# Minibinder design against a UspA-family protein

The target is a nucleotide-binding universal stress protein of the UspA family from Streptomycetaceae, possibly a single domain of it.

Target sequence: MPEVRRVVVGVSGTPSSLQALRVGLDEARRGRVPLLAVLAWVPLGGEAAYRHAPCPPLLAQWEQAAAWRLRNAFDEALGGVPDDLAVELLLIRGPAGAALVDAADQEDDLLVVGSGPRELPARLFHGATARYCVSHAACRVLTVPPPNLLRSLPRRLRHHVPTPPTTPAPPDPTHTDETQPLT

Starting binder, 70 residues: MKNYKFYIDLSGIDRETLAELVARDPSLLERARRGGVSVDDPEDGNVYYLRAKPDGRFSLYRIDPALMAD

Predicted structure:
């Protein structure tokens, strides 16, 4: 296998992206190489809506929330930022697939991305971000499914599992990019 | 202090900062082509990091020390 010199991980806070962060760290440790964790975000409502009515204070607020979401993903997935290897965190404003491909710009990178939820039929196991990365990256791409928790439950118990008591968190700018065009 | 850096990418969304940095130091882009360059801006108090990408474009980052705190 060609030598990997850096691991680049796409982070969004979803279960598959948190699992991708865990897998990416394992790969970086195995290779004794740096880890770059990337979160992509866009203004609430999308770039077109923001350009129509710009509001710098809101943009700064959304940027800060995205930065905290990237930092907090390490706490949730790993219990903090590891100190046994070089770790860099990178916040990019833009569509997630394009941002990740742009960040993983070395041929000897390993780009690690979450593949999206497993609730759909097994034939569909890649999300739009993962598909974009596989089609456009200059480096190898490793796709990571979410943890298999729901598959371990009996079907009857799944129907009785409480829905989370709140609506999903306010739309995170990084989630608007799941519908990347194919190229 | 933790040994990680938190970067905020300004590429493609802030063209004025790079132009101002280059105007103050015309050798900046050539140095960035040879390897990444950190630039302190005393006028705004920020630290920037500039590097050339393999396709010849430049990436400009702002380093955010508040997000690197323990």
């Amino acid at each position: 296998m060609p030598e990997v010199r850096r691991v680049v991980v796409g982070v969004s806070g979803t279960p598959s992206s948190l699992q991708a962060l865990r897998v990416g760290l394992d790969e970086a440790r195995r290779g004794r190489v740096p880890l770059l964790a990337v979160l992509a975000w866009v203004p609430l409502g999308g770039e077109a809506a923001y350009r129509h009515a710009p509001c710098p204070p809101l943009l700064a607020q959304w940027e800060q929330a995205a930065a905290w979401r990237l930092r907090n993903a390490f706490d949730e997935a790993l219990g903090g930022v590891p100190d046994d290897l070089a770790v860099e965190l990178l916040l990019i404003r833009g569509p997630a697939g394009a941002a990740l491909v742009d960040a993983a710009d070395q041929e000897d990178d390993l780009l690690v991305v979450g593949s999206g939820p497993r609730e759909l039929p097994a034939r569909l196991f890649h999300g739009a971000t993962a598909r974009y990365c596989v089609s456009h990256a200059a480096c190898r791409v490793l796709t990571v499914p979410p943890p298999n928790l729901l598959r371990s439950l009996p079907r009857r118990l799944r129907h009785h599992v409480p829905t989370p008591p709140t609506t999903p968190a306010p739309p995170d700018p990084t989630h608007t990019d799941e519908t990347q065009p194919l190229t | 202090m933790k040994n990680y850096k938190f970067y905020i990418d300004l590429s493609g969304i802030d063209r004025e900062t790079l132009a101002e940095l280059v105007a103050r130091d015309p050798s900046l882009l050539e140095r960035a082509r040879r390897g990444g360059v950190s630039v302190d801006d005393p006028e705004d108090g920020n630290v920037y990091y500039l590097r050339a990408k393999p396709d010849g474009r430049f990436s400009l980052y702002r380093i955010d020390p508040a997000l690197m705190a323990d």

The site centres on a target strand running from Val87 to Arg93. Nearby lie a helix bearing Glu63, Ala67, Trp68, Leu70 and Arg71, and an acidic patch at Asp102 and Asp105. The binder's first strand pairs with the target strand through backbone hydrogen bonds.

All structures and outcomes here are model predictions, with no experiment behind them. Each step makes substitutions in the reference, the best binder so far, and is compared with it.

## The periphery

Step 1 changes Glu20 to Arg in the binder's first helix and Ser59 to Ala in its fourth strand, and is predicted to improve binding. Neither position holds a steady target contact before or after, so the contacts do not explain the gain. This becomes the reference.

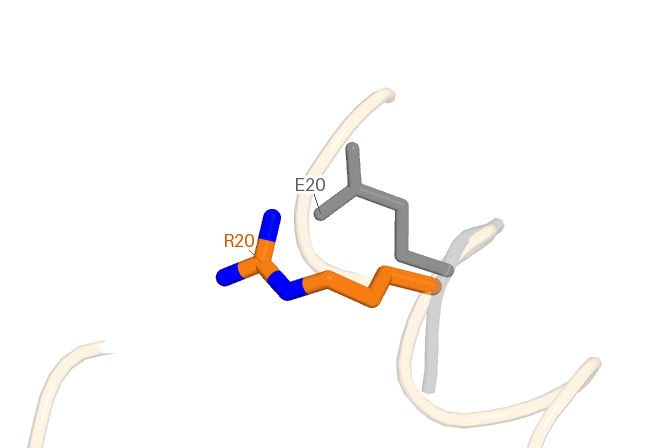
Glu20 to Arg, with the old side chain gray and the new one orange; target residues, blue in close-ups, are too distant to appear. Only one of the repeated predictions is pictured each time, with dashes for its possible hydrogen bonds; the text goes by what most predictions agree on, which may be fewer bonds.

Step 2, Ile13 to Thr with Ala69 to Arg, comes out ahead in the prediction, and both loop substitutions are kept. Ile13 rests against target Arg93, which the smaller Thr only grazes. Arg69 brushes target Arg71, where Ala had no lasting contact. Such faint contacts offer no clear reason for the result.

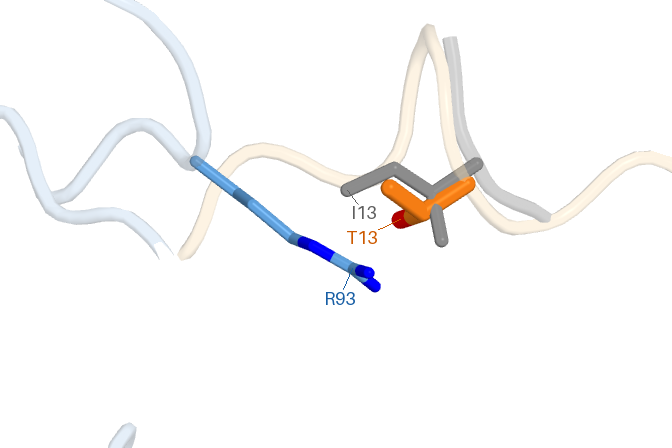
Ile13 to Thr beside target Arg93.

## The paired strand and its flanks

Step 3 changes Ile8 to Thr in the first strand and Arg31 to Gln in the second helix, leaving predicted affinity about level. Ile8 lies against target Leu91, whereas Thr only skims Glu63, Leu90 and Leu91. Binder Phe6 now reaches Leu91, perhaps compensating, while binder Asp9 nears the like-charged target Asp102. Position 31 stays off the interface. The reference stands.

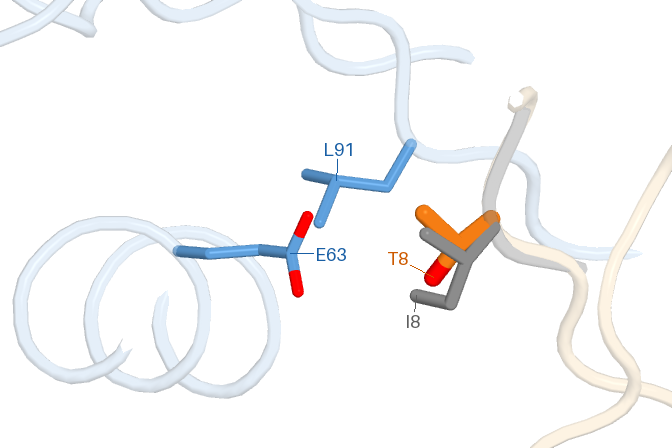
Ile8 to Thr near target Glu63 and Leu91.

Step 4 combines Phe6 to Leu, Arg57 to Leu, Arg62 to Glu and Leu67 to Phe. Predicted affinity decreases sharply, and the model cannot place the binder reliably. In the reference, which is retained, Phe6 covers target Ala67, Leu70 and Leu89, and binder Leu67 meets target Ala67 and Trp68. The fourth-strand Arg57 and Arg62 form salt bridges with target Asp102 and Glu63, respectively. Removing one charge and reversing the other plausibly hurts, but no single substitution can be blamed.

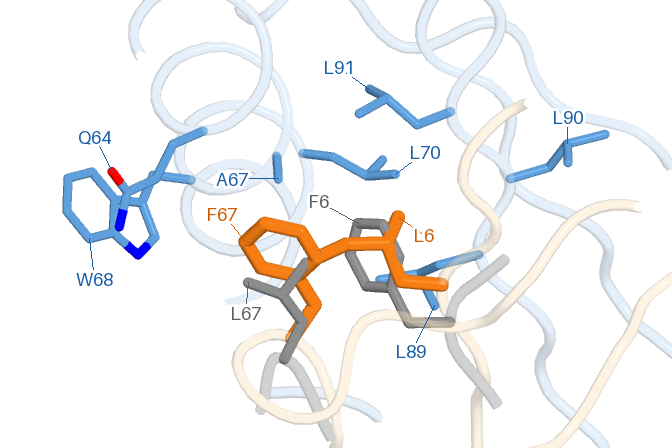
Phe6 to Leu and Leu67 to Phe among target Ala67, Trp68, Leu70 and Leu89.

With Tyr4 to Arg and Lys53 to Ala, step 5 is far less likely to bind, by the model. No dependable pose emerges, and the pair is discarded. Tyr4, in the N-terminal loop, hydrogen-bonds to target Arg71 and nestles against Val81, Val87 and Leu89. Lys53, in the third strand, forms salt bridges with target Asp102 and Asp105 and hydrogen-bonds to the Asp102 backbone. Either loss could matter.

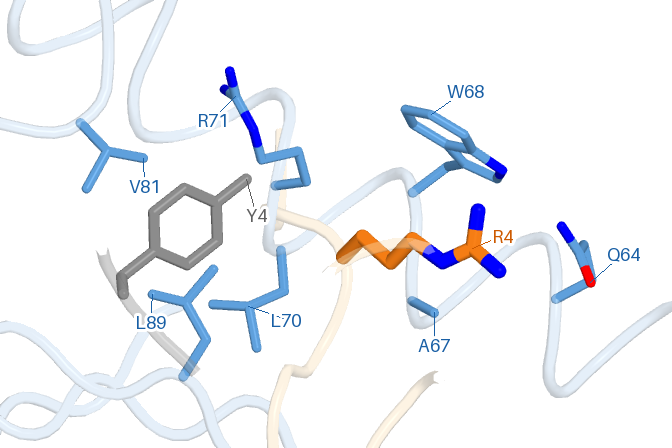
Tyr4 to Arg, overlaid on the reference pose near target Arg71, Val81 and Leu89.

## The N-terminal loop and first strand

Step 6, Tyr4 to Phe with Arg69 to Tyr, makes no real difference to predicted binding and is not kept. Lacking the hydroxyl, Phe4 loses the hydrogen bond to target Arg71. It also leaves Leu89 but stays against Val81 and Val87. Tyr69 makes no steady contact, while binder Asp70 gains a salt bridge to Arg71. The hydroxyl appears dispensable here.

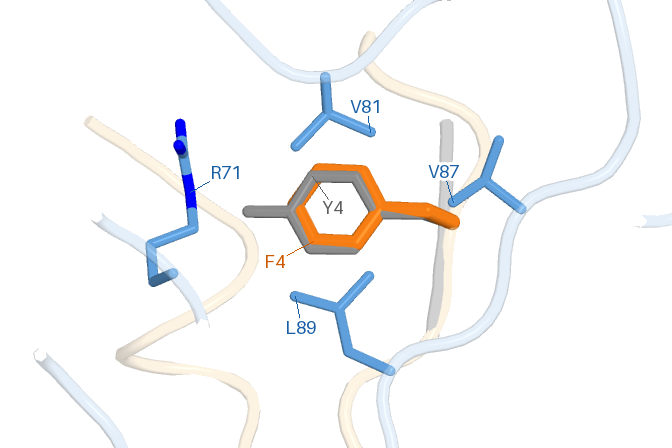
Tyr4 to Phe among target Arg71, Val81, Val87 and Leu89.

Step 7 pairs Tyr4 to Arg with Arg69 to Ala and comes out about even in the prediction, so the reference holds. Arg4 retains only target Val81, and Ala69 has no stable contact. Other binder residues adjust: Asn3 leaves target Asp83 for Ala86 and a backbone hydrogen bond with Val87, and Met68 reaches Val81. Since Arg4 is tolerated here, losing Lys53 is the likelier cause in step 5.

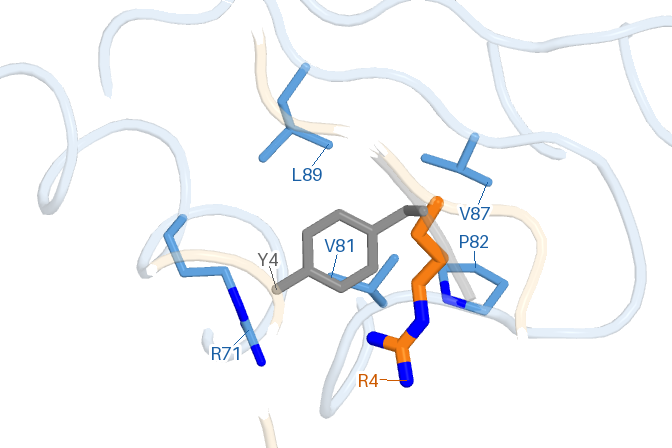
Tyr4 to Arg near target Arg71, Val81 and Val87.

Tyr4 to Phe with Ile8 to Ser, step 8, falls far behind in the prediction and is dropped, its pose uncertain. Phe4 was tolerated in step 6, so suspicion falls on Ser8. Ile and Thr both branch at the beta carbon, which favors strand structure. Ser lacks that branch and offers target Leu91 little nonpolar surface.

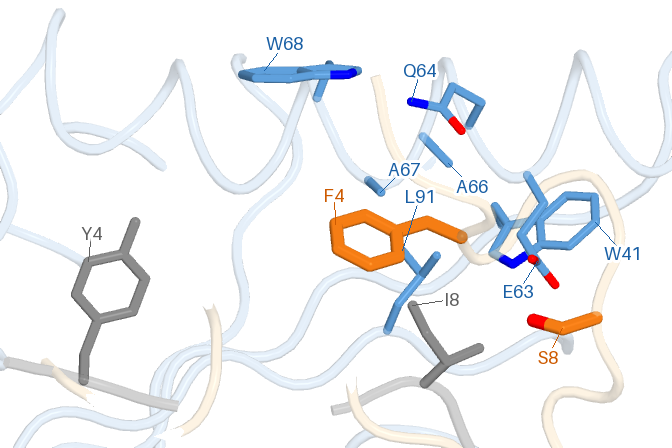
Tyr4 to Phe and Ile8 to Ser, overlaid on the reference pose near target Glu63, Ala67, Trp68 and Leu91.

Step 9, Lys5 to Arg with Tyr7 to Asp, is predicted to impair binding severely, and the model settles on no trustworthy arrangement. In the unchanged reference, Lys5 pairs with target Leu89 through its backbone, and Tyr7 with Leu89 and Leu91. Tyr7's side chain also lies across Glu88 and Leu90 and hydrogen-bonds to Glu88. Asp removes the ring and would put a negative charge beside Glu88, making it the likelier, though unproven, cause.

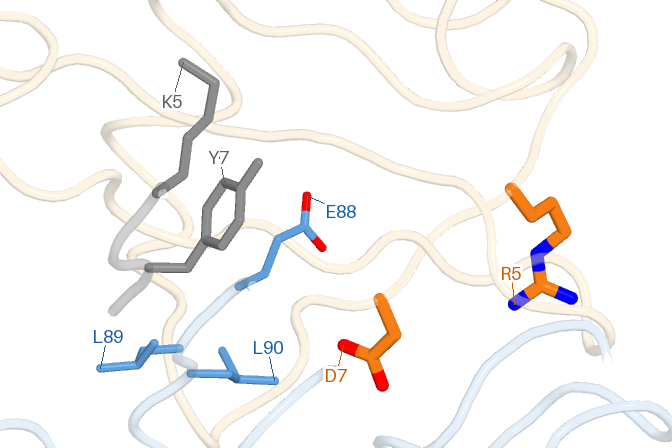
Lys5 to Arg and Tyr7 to Asp, overlaid on the reference pose beside target Glu88, Leu89 and Leu90.

Step 10 brings together Tyr4 to Phe, Ile8 to Thr, Ser38 to Thr and Pro65 to Phe. Predicted affinity increases, and all four enter the reference. Phe4 sits against target Arg71, Val81 and Val87, while Thr8 makes only glancing contacts. As in step 3, binder Phe6 gains target Leu91 and binder Asp9 approaches Asp102. Binder Leu67 adds a backbone hydrogen bond to Arg71. Positions 38, in the second strand, and 65, in a loop, stay off the interface. Phe4 and Thr8 each appeared earlier without a gain, so the credit belongs to the combination.

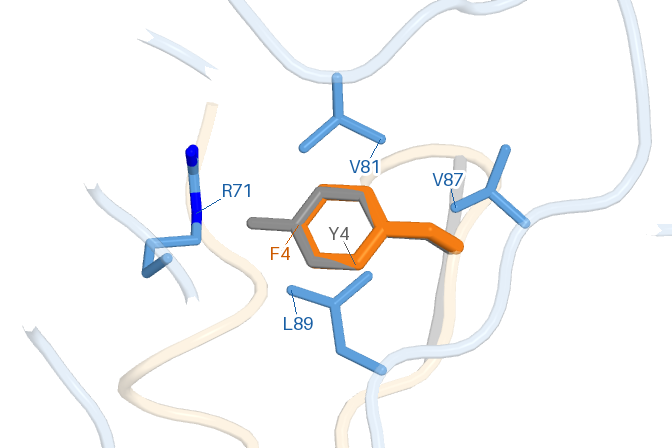
Tyr4 to Phe beside target Arg71, Val81, Val87 and Leu89.

## The faces toward the target helix and acidic patch

After Thr8 to Ser and Arg62 to Lys in step 11, binding is much less likely, by the model, and the binder's position is unresolved. Ser8 again removes the beta branch near target Leu91. Lys keeps the positive charge, but may not reproduce Arg62's salt bridge with target Glu63. Ser8 could suffice to explain the drop, and neither substitution is kept.

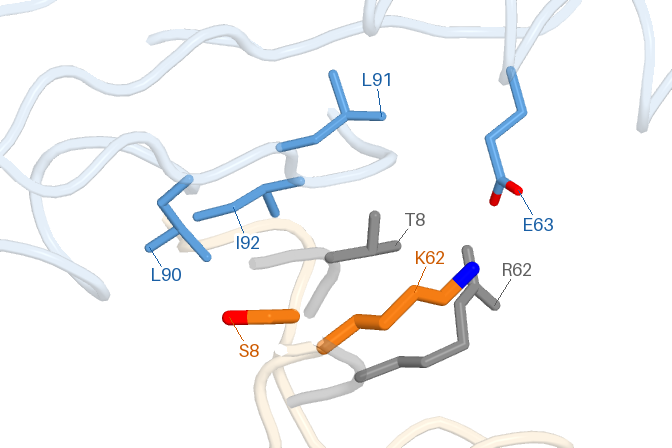
Thr8 to Ser and Arg62 to Lys, overlaid on the reference pose near target Glu63 and Leu91.

Step 12, Lys53 to Ala with Arg69 to His, comes out far behind in the prediction, lacks a convincing pose and is set aside. Arg69 hydrogen-bonds to target Arg71 through its backbone, and that position has accepted Ala and Tyr. The evidence again points to Lys53, since Ala cannot engage target Asp102 and Asp105.

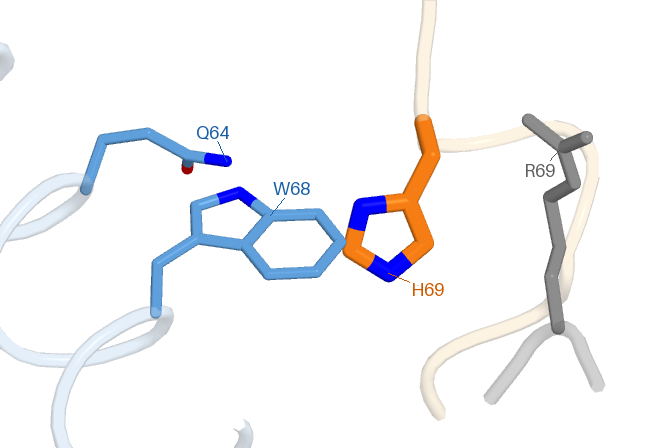
Arg69 to His, overlaid on the reference pose near target Gln64 and Trp68.

Step 13 changes Arg62 to Val and Leu67 to Val, and predicted affinity drops steeply. The complex is poorly defined, and the reference stays. Val62 cannot form a salt bridge with target Glu63, and the shorter Val67 may fall short of target Ala67 and Trp68. These effects cannot be separated.

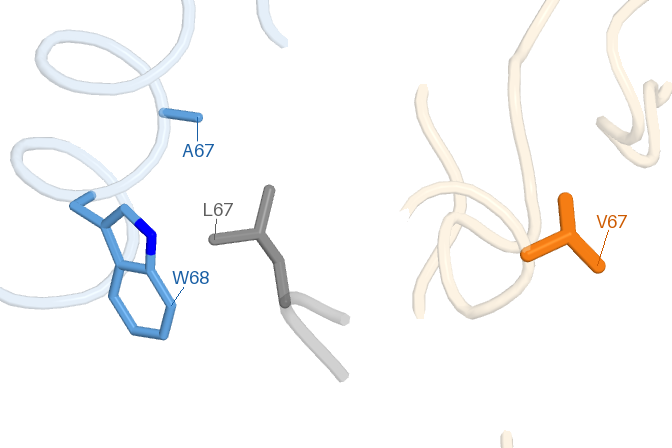
Leu67 to Val, overlaid on the reference pose beside target Ala67 and Trp68.

Step 14 makes Thr8 to Ile, Glu16 to Ala, Val39 to Ile and Asp64 to Asn, with predicted binding essentially unchanged. Ile8 regains firm contact with target Leu91, and binder Tyr7 gains Leu90. Binder Phe6 loses Leu91, Asp9 moves away from target Asp102, and Leu67 loses its hydrogen bond to Arg71. The other substituted positions lie off the interface. These trades may cancel, and the reference remains.

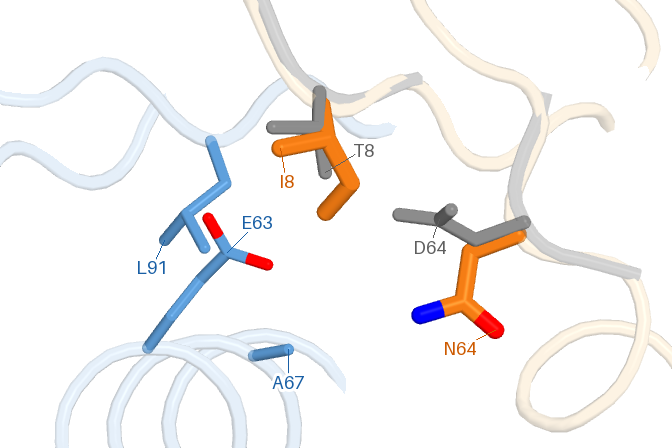
Thr8 to Ile and Asp64 to Asn near target Glu63, Ala67 and Leu91.

Step 15, Lys5 to Tyr with Leu67 to Tyr, is predicted to impair binding greatly and is not adopted. The pose shifts. Lys5's backbone pairing with target Val87 and Leu89 gives way to Tyr5 lying against Ala67, Leu70 and Leu89 and hydrogen-bonding to the Ala67 backbone. Tyr67 adds target Gln64 but loses the hydrogen bond to Arg71, and binder Phe4 loses Arg71, Val81 and Val87. The new contacts apparently cannot make up for the disturbed strand pairing.

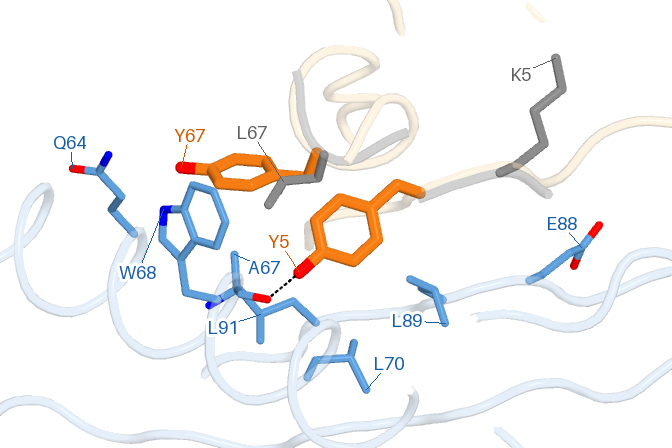
Lys5 to Tyr and Leu67 to Tyr among target Gln64, Ala67, Trp68, Leu70 and Leu89.

## The whole complex

The best design is that of step 10, carrying the substitutions of steps 1, 2 and 10. It comes out far ahead of the start in the prediction, with a confidently modelled interface.

Final sequence: MKNFKFYTDLSGTDRETLARLVARDPSLLERARRGGVTVDDPEDGNVYYLRAKPDGRFALYRIDFALMRD

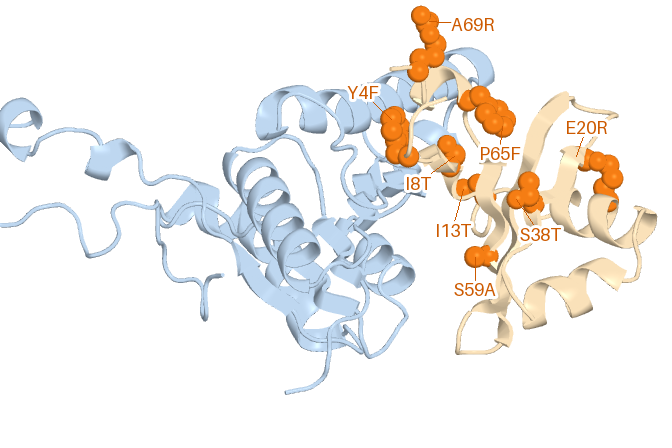
The final complex, with the target pale blue, the binder pale orange and side chains that differ from the start as orange spheres.

## What the target wants

The predictions favor a binder strand whose residues 5, 7 and 9 pair with the target backbone from Val87 to Leu91. Along it, they favor aromatic Phe6 and Tyr7 and a beta-branched Ile or Thr at position 8. Position 4 is more forgiving, accepting Tyr, Phe or Arg.

On the flanks, they favor positive binder side chains: Arg51, Lys53 and Arg57 toward target Asp102 and Asp105, and Arg62 toward Glu63. Binder Leu67 suits the nonpolar surface of target Ala67 and Trp68.

The best-supported things to avoid are Ala53 and Ser8. Asp7, Tyr5 and replacements of Phe6, Arg57, Arg62 or Leu67 also accompany large predicted losses, though always alongside other substitutions.